Biochemist: A binder for this OmpA-like domain-containing protein from Portibacter faces a mixed surface, with greasy side chains lying among charged ones. How does it cover the first kind without stranding the second away from water?

The target sequence is: MAGILLSSCDFTQKEIISDSNIRTIELEPETPDVPTLELNATREELSQYDCDLNWILFDYNSDLLSNTAKLELEKVALIIDQNSNFKARIRAFTDSKGRREYNEKLSARRANQAKQYLISEGISVRNISIDSYADSKPIALNTEDDTGRRYNRRIELFVLDNLNNTVCRSHPPEIPKSLKVEVQ

The starting 70-residue minibinder is: MSEEDRRRFDAMEALLTVFPAPLRRHILQLLMIARAMSDSPEGRARREELMQQAERLIDEYLREQRERGQ

Co-folded model of the target and the binder:
């Protein structure tokens, strides 16, 4: 019996051996059943992208990616998977609340969270660029309450080709006209 | 593409936000290929086929969640 236990401890992972000792079920790590995907697109059809990307928004003082944000980043990853020469550009922003130095770091953390998510989706680091702008480019009024400021807490996503032309650009949410900053 | 198709894409994407990541990614890929189809008669037909496949996968998952008592 001792030899069996030693062998089990030596290389066997989670099954601390005999069935009767541990009934703790480790969840199967395998993916769920997914129907076979059929991809029927010509190379010409795939060369044109009408990408419907949206801005990623953040809660106040947060750099956490919502499930909606993850969906947008997954769209970017799929576009780049279809074109290995394409690159992602991530531009991150804050609202005007707080000190400039703090907001510079917060926008950098937001950009880095998005970058790390793309890396986890298999995108090469060399194909990802980030820029952080803090509160320097508001798109909505930095109202005292959250009604305008929430739109400024954002990431804008871009996909570029190998010549740095923008092939996909993220769209803003609907911003009430009374809250928009007028572009000069 | 038609306004009806755009609404269908938006509805399906909204539903995907609560799906498990492997299934979400799979369906999202179907939708992005469908969106890339041309507006020729052939392109529209292929878009509809891919969208119906995505809708079937979504419906199957949601049905399974209901049967699980959720």
């Amino acid at each position: 019996m001792a030899g069996i236990l030693l062998s089990s401890c030596d290389f066997t992972q989670k099954e601390i051996i005999s069935d009767s000792n541990i009934r703790t079920i480790e969840l199967e790590p395998e993916t769920p059943d997914v129907p076979t995907l059929e991809l029927n697109a010509t190379r010409e059809e795939l060369s044109q992208y009408d990408c419907d990307l949206n801005w990623i928004l953040f809660d106040y003082n947060s750099d956490l990616l919502s499930n909606t944000a993850k969906l947008e980043l997954e769209k970017v990853a799929l576009i780049i998977d279809q074109n290995s020469n394409f690159k992602a550009r991530i531009r991150a922003f804050t609202d005007s609340k707080g000190r400039r130095e703090y907001n510079e770091k917060l926008s950098a953390r937001r950009a880095n969270q998005a970058k790390q998510y793309l890396i986890s989706e298999g995108i090469s680091v060399r194909n990802i660029s980030i820029d952080s702008y803090a509160d320097s480019k508001p798109i909505a009024l930095n109202t005292e309450d959250d009604t305008g400021r929430r739109y400024n807490r954002r990431i804008e996503l871009f996909v570029l080709d190998n010549l740095n032309n923008t092939v996909c650009r993220s769209h803003p949410p609907e911003i009430p006209k009374s809250l928009k900053v007028e572009v000069q | 593409m038609s306004e009806e198709d755009r609404r269908r894409f938006d509805a399906m994407e909204a539903l995907l936000t609560v799906f498990p990541a492997p299934l979400r990614r799979h369906i999202l890929q179907l939708l992005m290929i469908a969106r890339a189809m041309s507006d020729s008669p052939e392109g529209r037909a292929r878009r509809e086929e891919l969208m119906q496949q995505a809708e079937r996968l979504i419906d199957e998952y949601l049905r399974e969640q209901r049967e699980r008592g959720q």

Structural biologist: The binder has three helices, with the second lying across the site. All structures here are computed, and the binding outcomes come from assessing those models, with nothing measured.

Biochemist: The first trial is L28A+R35N+R46M. On helix 2, L28 touches target L71, E74, K75 and L78, and R35 pairs with target D52. On helix 3, R46 bonds to target E45 and the N40 backbone. Is binding predicted to drop?

Structural biologist: Yes, steeply, and no reliable bound arrangement emerges. Losing packing and two salt bridges together probably explains it. The starting design stays as the baseline.

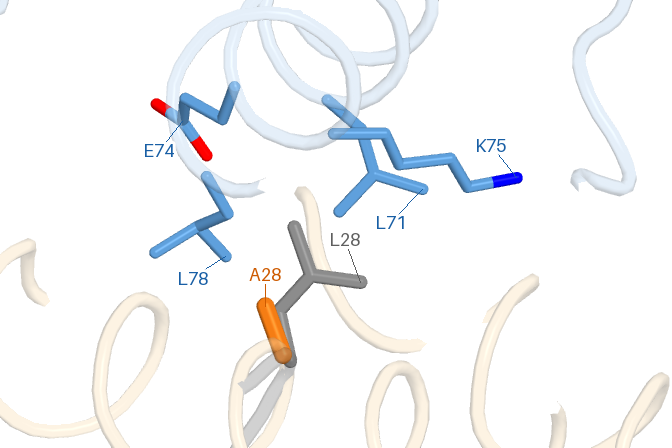
L28A overlaid on the earlier pose, with the old side chain gray, the new one orange, and target L71, E74, K75 and L78 blue. Throughout, dashed lines are the polar contacts of just the one model drawn; the text goes by what most predictions agree on, which may be fewer bonds.

Biochemist: Next is R24N+A36E, on helix 2. R24 touches target L71 and pairs with E74, while A36 grazes target Q48. Would skipping this mean missing a better binder?

Structural biologist: No, predicted binding declines. N24 hydrogen-bonds to target E74, and E36 meets target Q48 and Y49 but sits near D50. Exchanging a charge attraction for a repulsion is the likely cost.

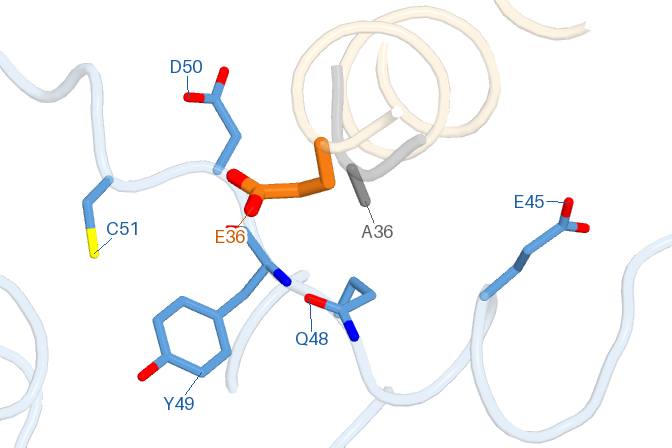
A36E beside target Q48, Y49 and D50.

Biochemist: L28R+A36S changes the leucine lying against target L71 and L78 and the alanine near target Q48. Does it bind less or more avidly?

Structural biologist: Far less avidly, by prediction, with no trustworthy placement. Arginine probably suits neither those target leucines nor the positive K75.

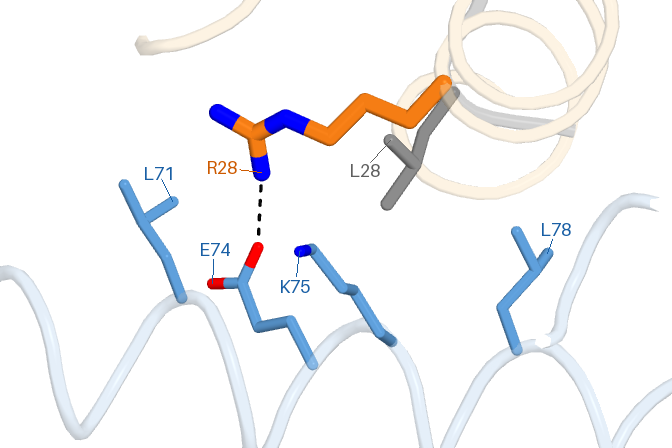
L28R with target L71, E74, K75 and L78.

Biochemist: R24Q+R46M replaces the arginines paired with target E74 and E45, respectively. What happens to affinity?

Structural biologist: Computed affinity falls sharply. The binder shifts, leaving Q24 against target L71 and M46 against target L37. Binder R25 picks up target E74, apparently too little to offset the two lost bridges.

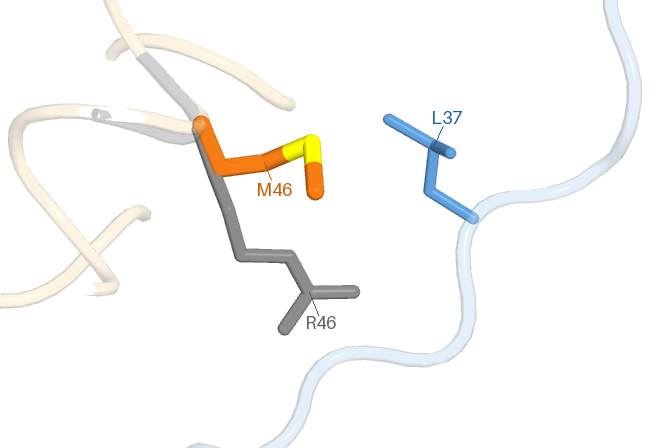
R46M near target L37, with the old binder overlaid on the new pose.

Biochemist: In L16R+L30F, L16 on helix 1 starts against target L71, and L30 on helix 2 hardly reaches target E38. Is the change favorable?

Structural biologist: No, it is predicted to be strongly unfavorable. R16 bonds to target E74 and the N67 backbone, and F30 meets target L39. However, binder E13 loses its bridge to target K75, and binder T17 its hydrogen bond to target N67. The new contacts may displace better ones.

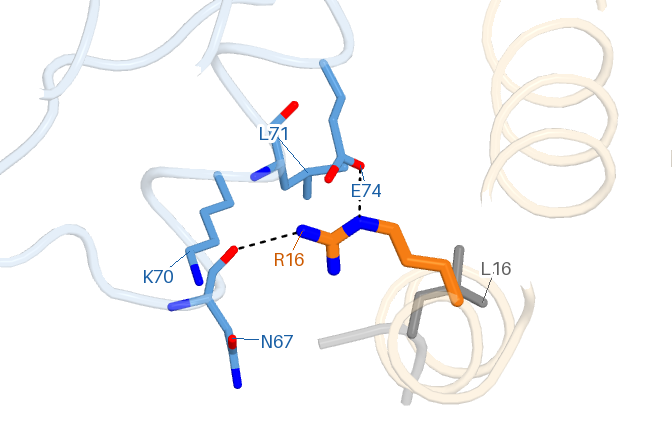
L16R among target N67, K70, L71 and E74.

Biochemist: L28Q+M37R alters the leucine facing target L71 and L78, plus a loop methionine resting on target E45. Is it worth making?

Structural biologist: Probably not. Predicted binding plunges, and the binder finds no dependable position. A polar amide may be a poor substitute in that greasy contact, though its effect isn't isolated.

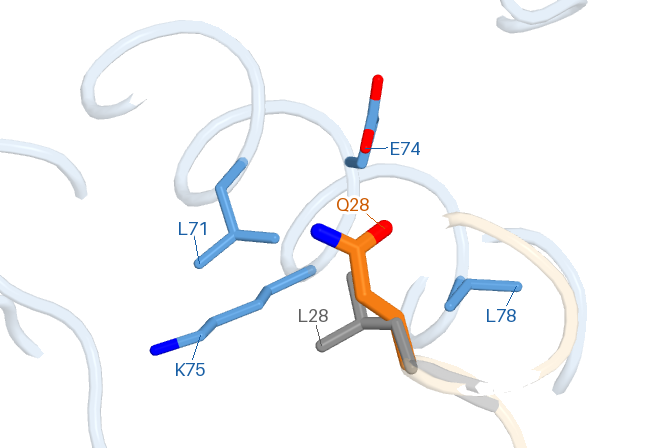
L28Q overlaid on the earlier pose, with target L71, E74, K75 and L78.

Biochemist: Assume L28E+M37R is introduced, at those same contacts. Is binding predicted to drop?

Structural biologist: Yes, greatly, again without a credible complex. E28 would bring a charge against the target's leucines and near its E74, which plausibly outweighs any attraction to its K75.

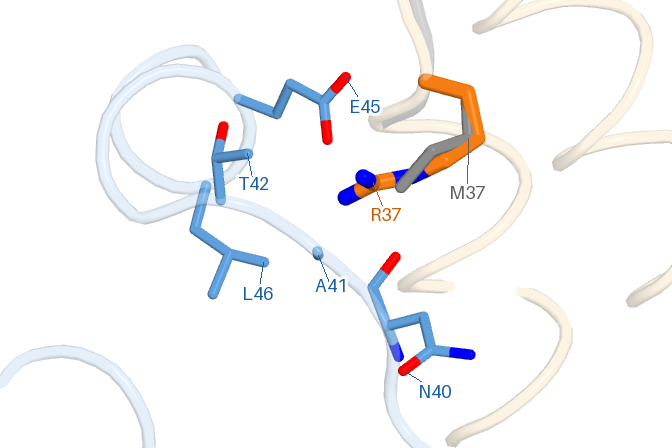
M37R overlaid on the earlier pose, near target N40, T42, E45 and L46.

Biochemist: R25H+L28F+L30M changes the helix 2 arginine paired with target E121, along with the leucines by target L78 and E38. Would I miss a better binder by leaving it out?

Structural biologist: No, expected binding is much weaker, and the placement is uncertain. Phenylalanine may be too bulky here, but losing the salt bridge could also matter.

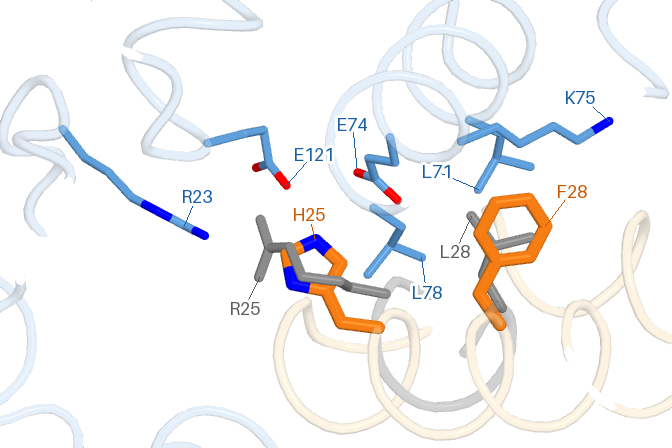
L28F and R25H with target L71, E74, K75, L78 and E121.

Biochemist: Consider M32D+M37Q. M32, on helix 2, lies against target K75, L78 and I79, and M37 against target E45. Is binding less or more avid?

Structural biologist: Much less avid in the prediction, which gives no convincing arrangement. Aspartate is short and costly to strip of water, so it probably cannot replace methionine's packing.

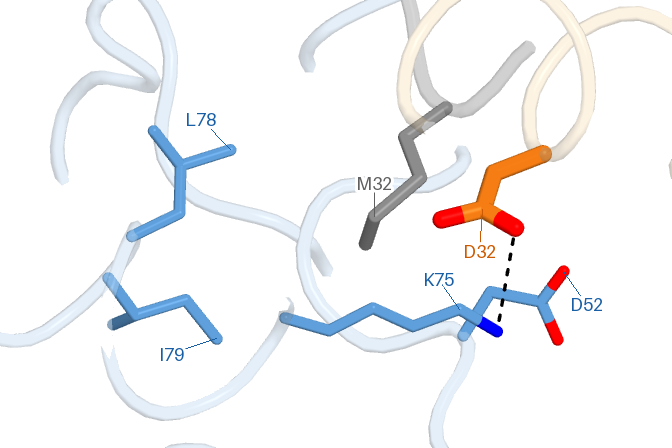
M32D with target D52, K75, L78 and I79.

Biochemist: In F9L+H26F+L30Q, F9 on helix 1 has no lasting target contact, H26 on helix 2 touches target L37, and L30 skims target E38. How does affinity respond?

Structural biologist: Predicted affinity increases, and this becomes the baseline. F26 spreads across target L37, E38 and L39, Q30 meets target L39, and binder E13 gains target L71. The nonpolar ring plausibly covers the strand better than histidine, although the three replacements share the credit.

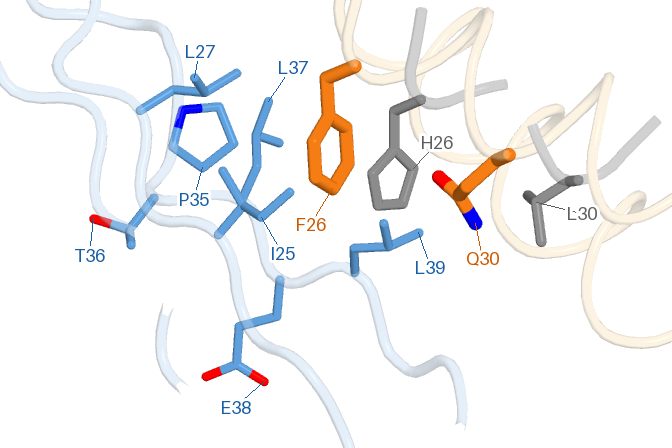
H26F and L30Q with target I25, L27, L37, E38 and L39.

Biochemist: L15E+Q53T changes residues on helices 1 and 3, neither in steady contact with the target. Is that favorable?

Structural biologist: Yes, modelled binding improves, and both replacements join the baseline. Neither new residue holds a target contact, yet binder R24 gains a hydrogen bond to target Y117, binder F26 reaches target I25, and binder E60 meets target L6. The effect seems indirect, and the contacts don't reveal its cause.

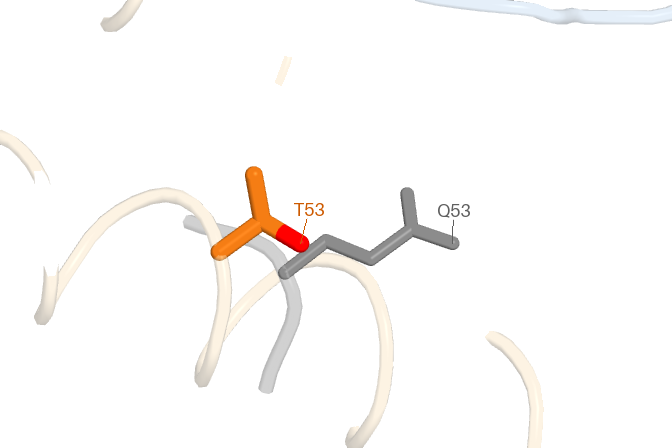
Q53T, with no target residue close enough to draw.

Biochemist: Now E64P+E67D+R68V, on helix 3. In the baseline, E64 lies against target I4, L6 and S7 and hydrogen-bonds to the backbone from L5 to S7. Both E64 and R68 bond to target S7, while E67 has no steady partner. Worth it?

Structural biologist: Probably not, as binding is predicted to fall. None of the new residues keeps hold of the target, and binder Y61 loses target S7. Proline cannot reproduce glutamate's hydrogen bonds and may also distort the helix.

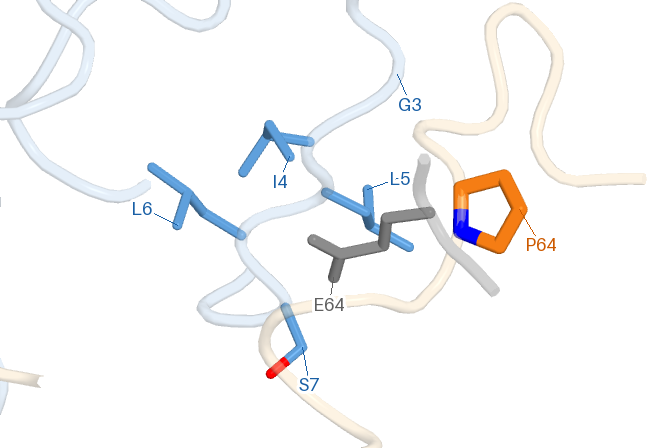
E64P beside target G3, I4, L5, L6 and S7.

Biochemist: Suppose the trial is E13W+L28M. E13, on helix 1, touches target L71 and pairs with K75, though close to E72. L28 touches target L71, E74, K75 and L78. Is binding predicted to drop?

Structural biologist: Yes, by a lot. W13 rests on target K75 without a salt bridge, and M28 loses target L71 while keeping the other three. Binder T17 also loses its hydrogen bond. Hydrophobic bulk seems a poor substitute for matched charge and shape.

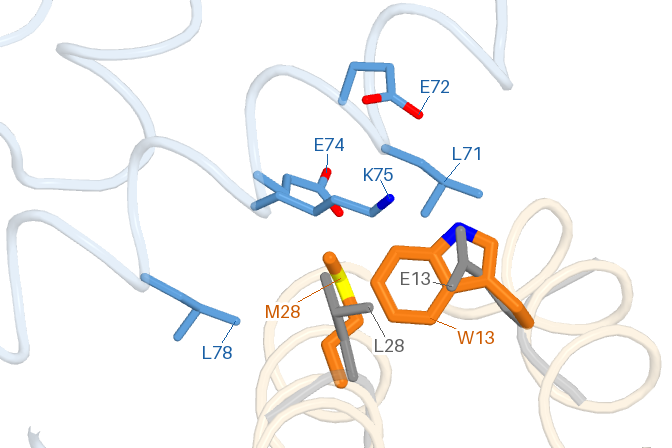
L28M and E13W with target L71, E72, E74, K75 and L78.

Biochemist: In T17I+Q29L, T17 on helix 1 starts with a backbone hydrogen bond to target N67, and Q29 on helix 2 spans target L39 and L78. Would omitting it cost me a better binder?

Structural biologist: No, computed binding declines. I17 touches target N67 without the bond, L29 keeps only target L39, and binder L16 loses target L71. The greasier side chains may seat the helices less well.

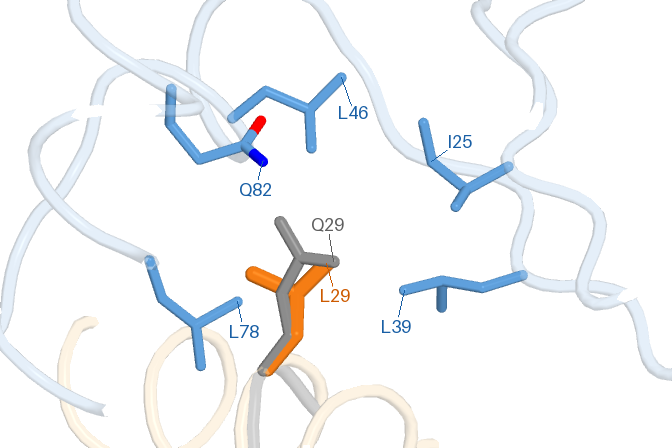
Q29L among target I25, L39, L46, L78 and Q82.

Biochemist: T17Y+M37R changes that threonine at target N67 and the methionine at target E45. Is it less or more avid than the baseline?

Structural biologist: Less avid, as modelled. R37 adds hydrogen bonds to target Q48, but Y17 touches target N67 without bonding, and binder R24 loses target Y117. Both larger residues tried at binder position 17 lose the backbone bond, suggesting that threonine's size suits that approach.

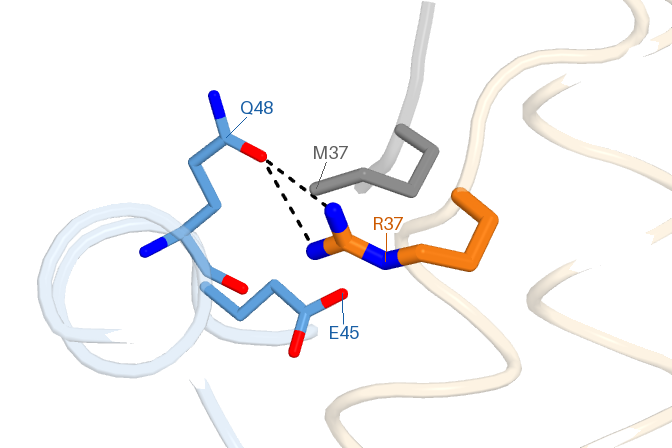
M37R with target E45 and Q48.

Biochemist: Evaluate E13I+F26I for affinity. E13 bridges to target K75, and F26 covers target I25, L27, L37, E38 and L39.

Structural biologist: Predicted affinity decreases. The binder moves, I13 only brushes target L71 and K75, and I26 retains just target L37. Isoleucine presumably lacks the charge useful at one position and the breadth useful at the other.

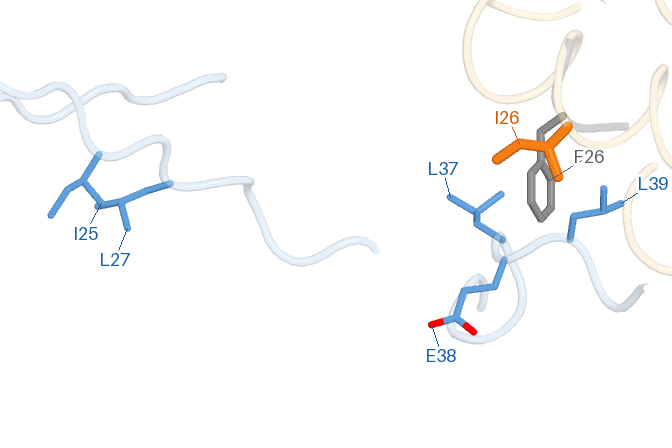
F26I with target I25, L27, L37, E38 and L39.

Biochemist: Take R24L+F26Y+E64N. R24 bonds to target E74 and Y117, F26 covers the target's strands, and E64 holds target L5 through S7. Is this favorable?

Structural biologist: No, the prediction is strongly unfavorable, and the binder shifts. Y26 adds a hydrogen bond to the backbone of target E38, but L24 merely rests on target L71 and E74, and N64 has no lasting contact. Losing two polar anchors probably outweighs the new bond.

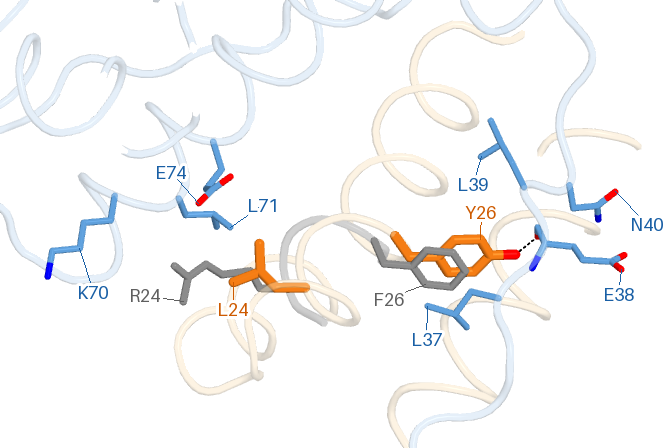
F26Y and R24L with target L37, E38, L39, L71 and E74.

Biochemist: Which design comes out best overall?

Structural biologist: The one carrying F9L+L15E+H26F+L30Q+Q53T. It is predicted to bind far better than the start, with a confidently modelled interface.

Its sequence is: MSEEDRRRLDAMEAELTVFPAPLRRFILQQLMIARAMSDSPEGRARREELMQTAERLIDEYLREQRERGQ

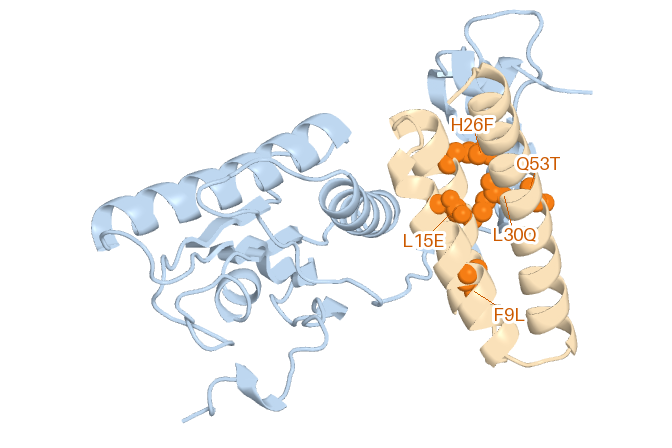
The whole final complex, with the target pale blue, the binder pale orange, and side chains that differ from the start as orange spheres.

Biochemist: So what does this target want from a binder?

Structural biologist: The predictions favor a fitted nonpolar center on helix 2. Binder L28 and M32 cover the target helix bearing L71, K75, L78 and I79, while a broad ring at binder position 26 covers the target's strands.

Around that center, they favor polar partners: binder E13, R24, R25, R35 and R46 for target K75, E74, E121, D52 and E45, respectively. They also favor a compact T17 beside target N67, and E64 bonding to the target's N-terminal backbone.

They argue against charged or polar residues at binder positions 28 and 32, against reshaping L28 even with another hydrophobe, and against trading salt bridges or hydrogen bonds for grease. Since every trial combines replacements, each single-position preference remains an inference.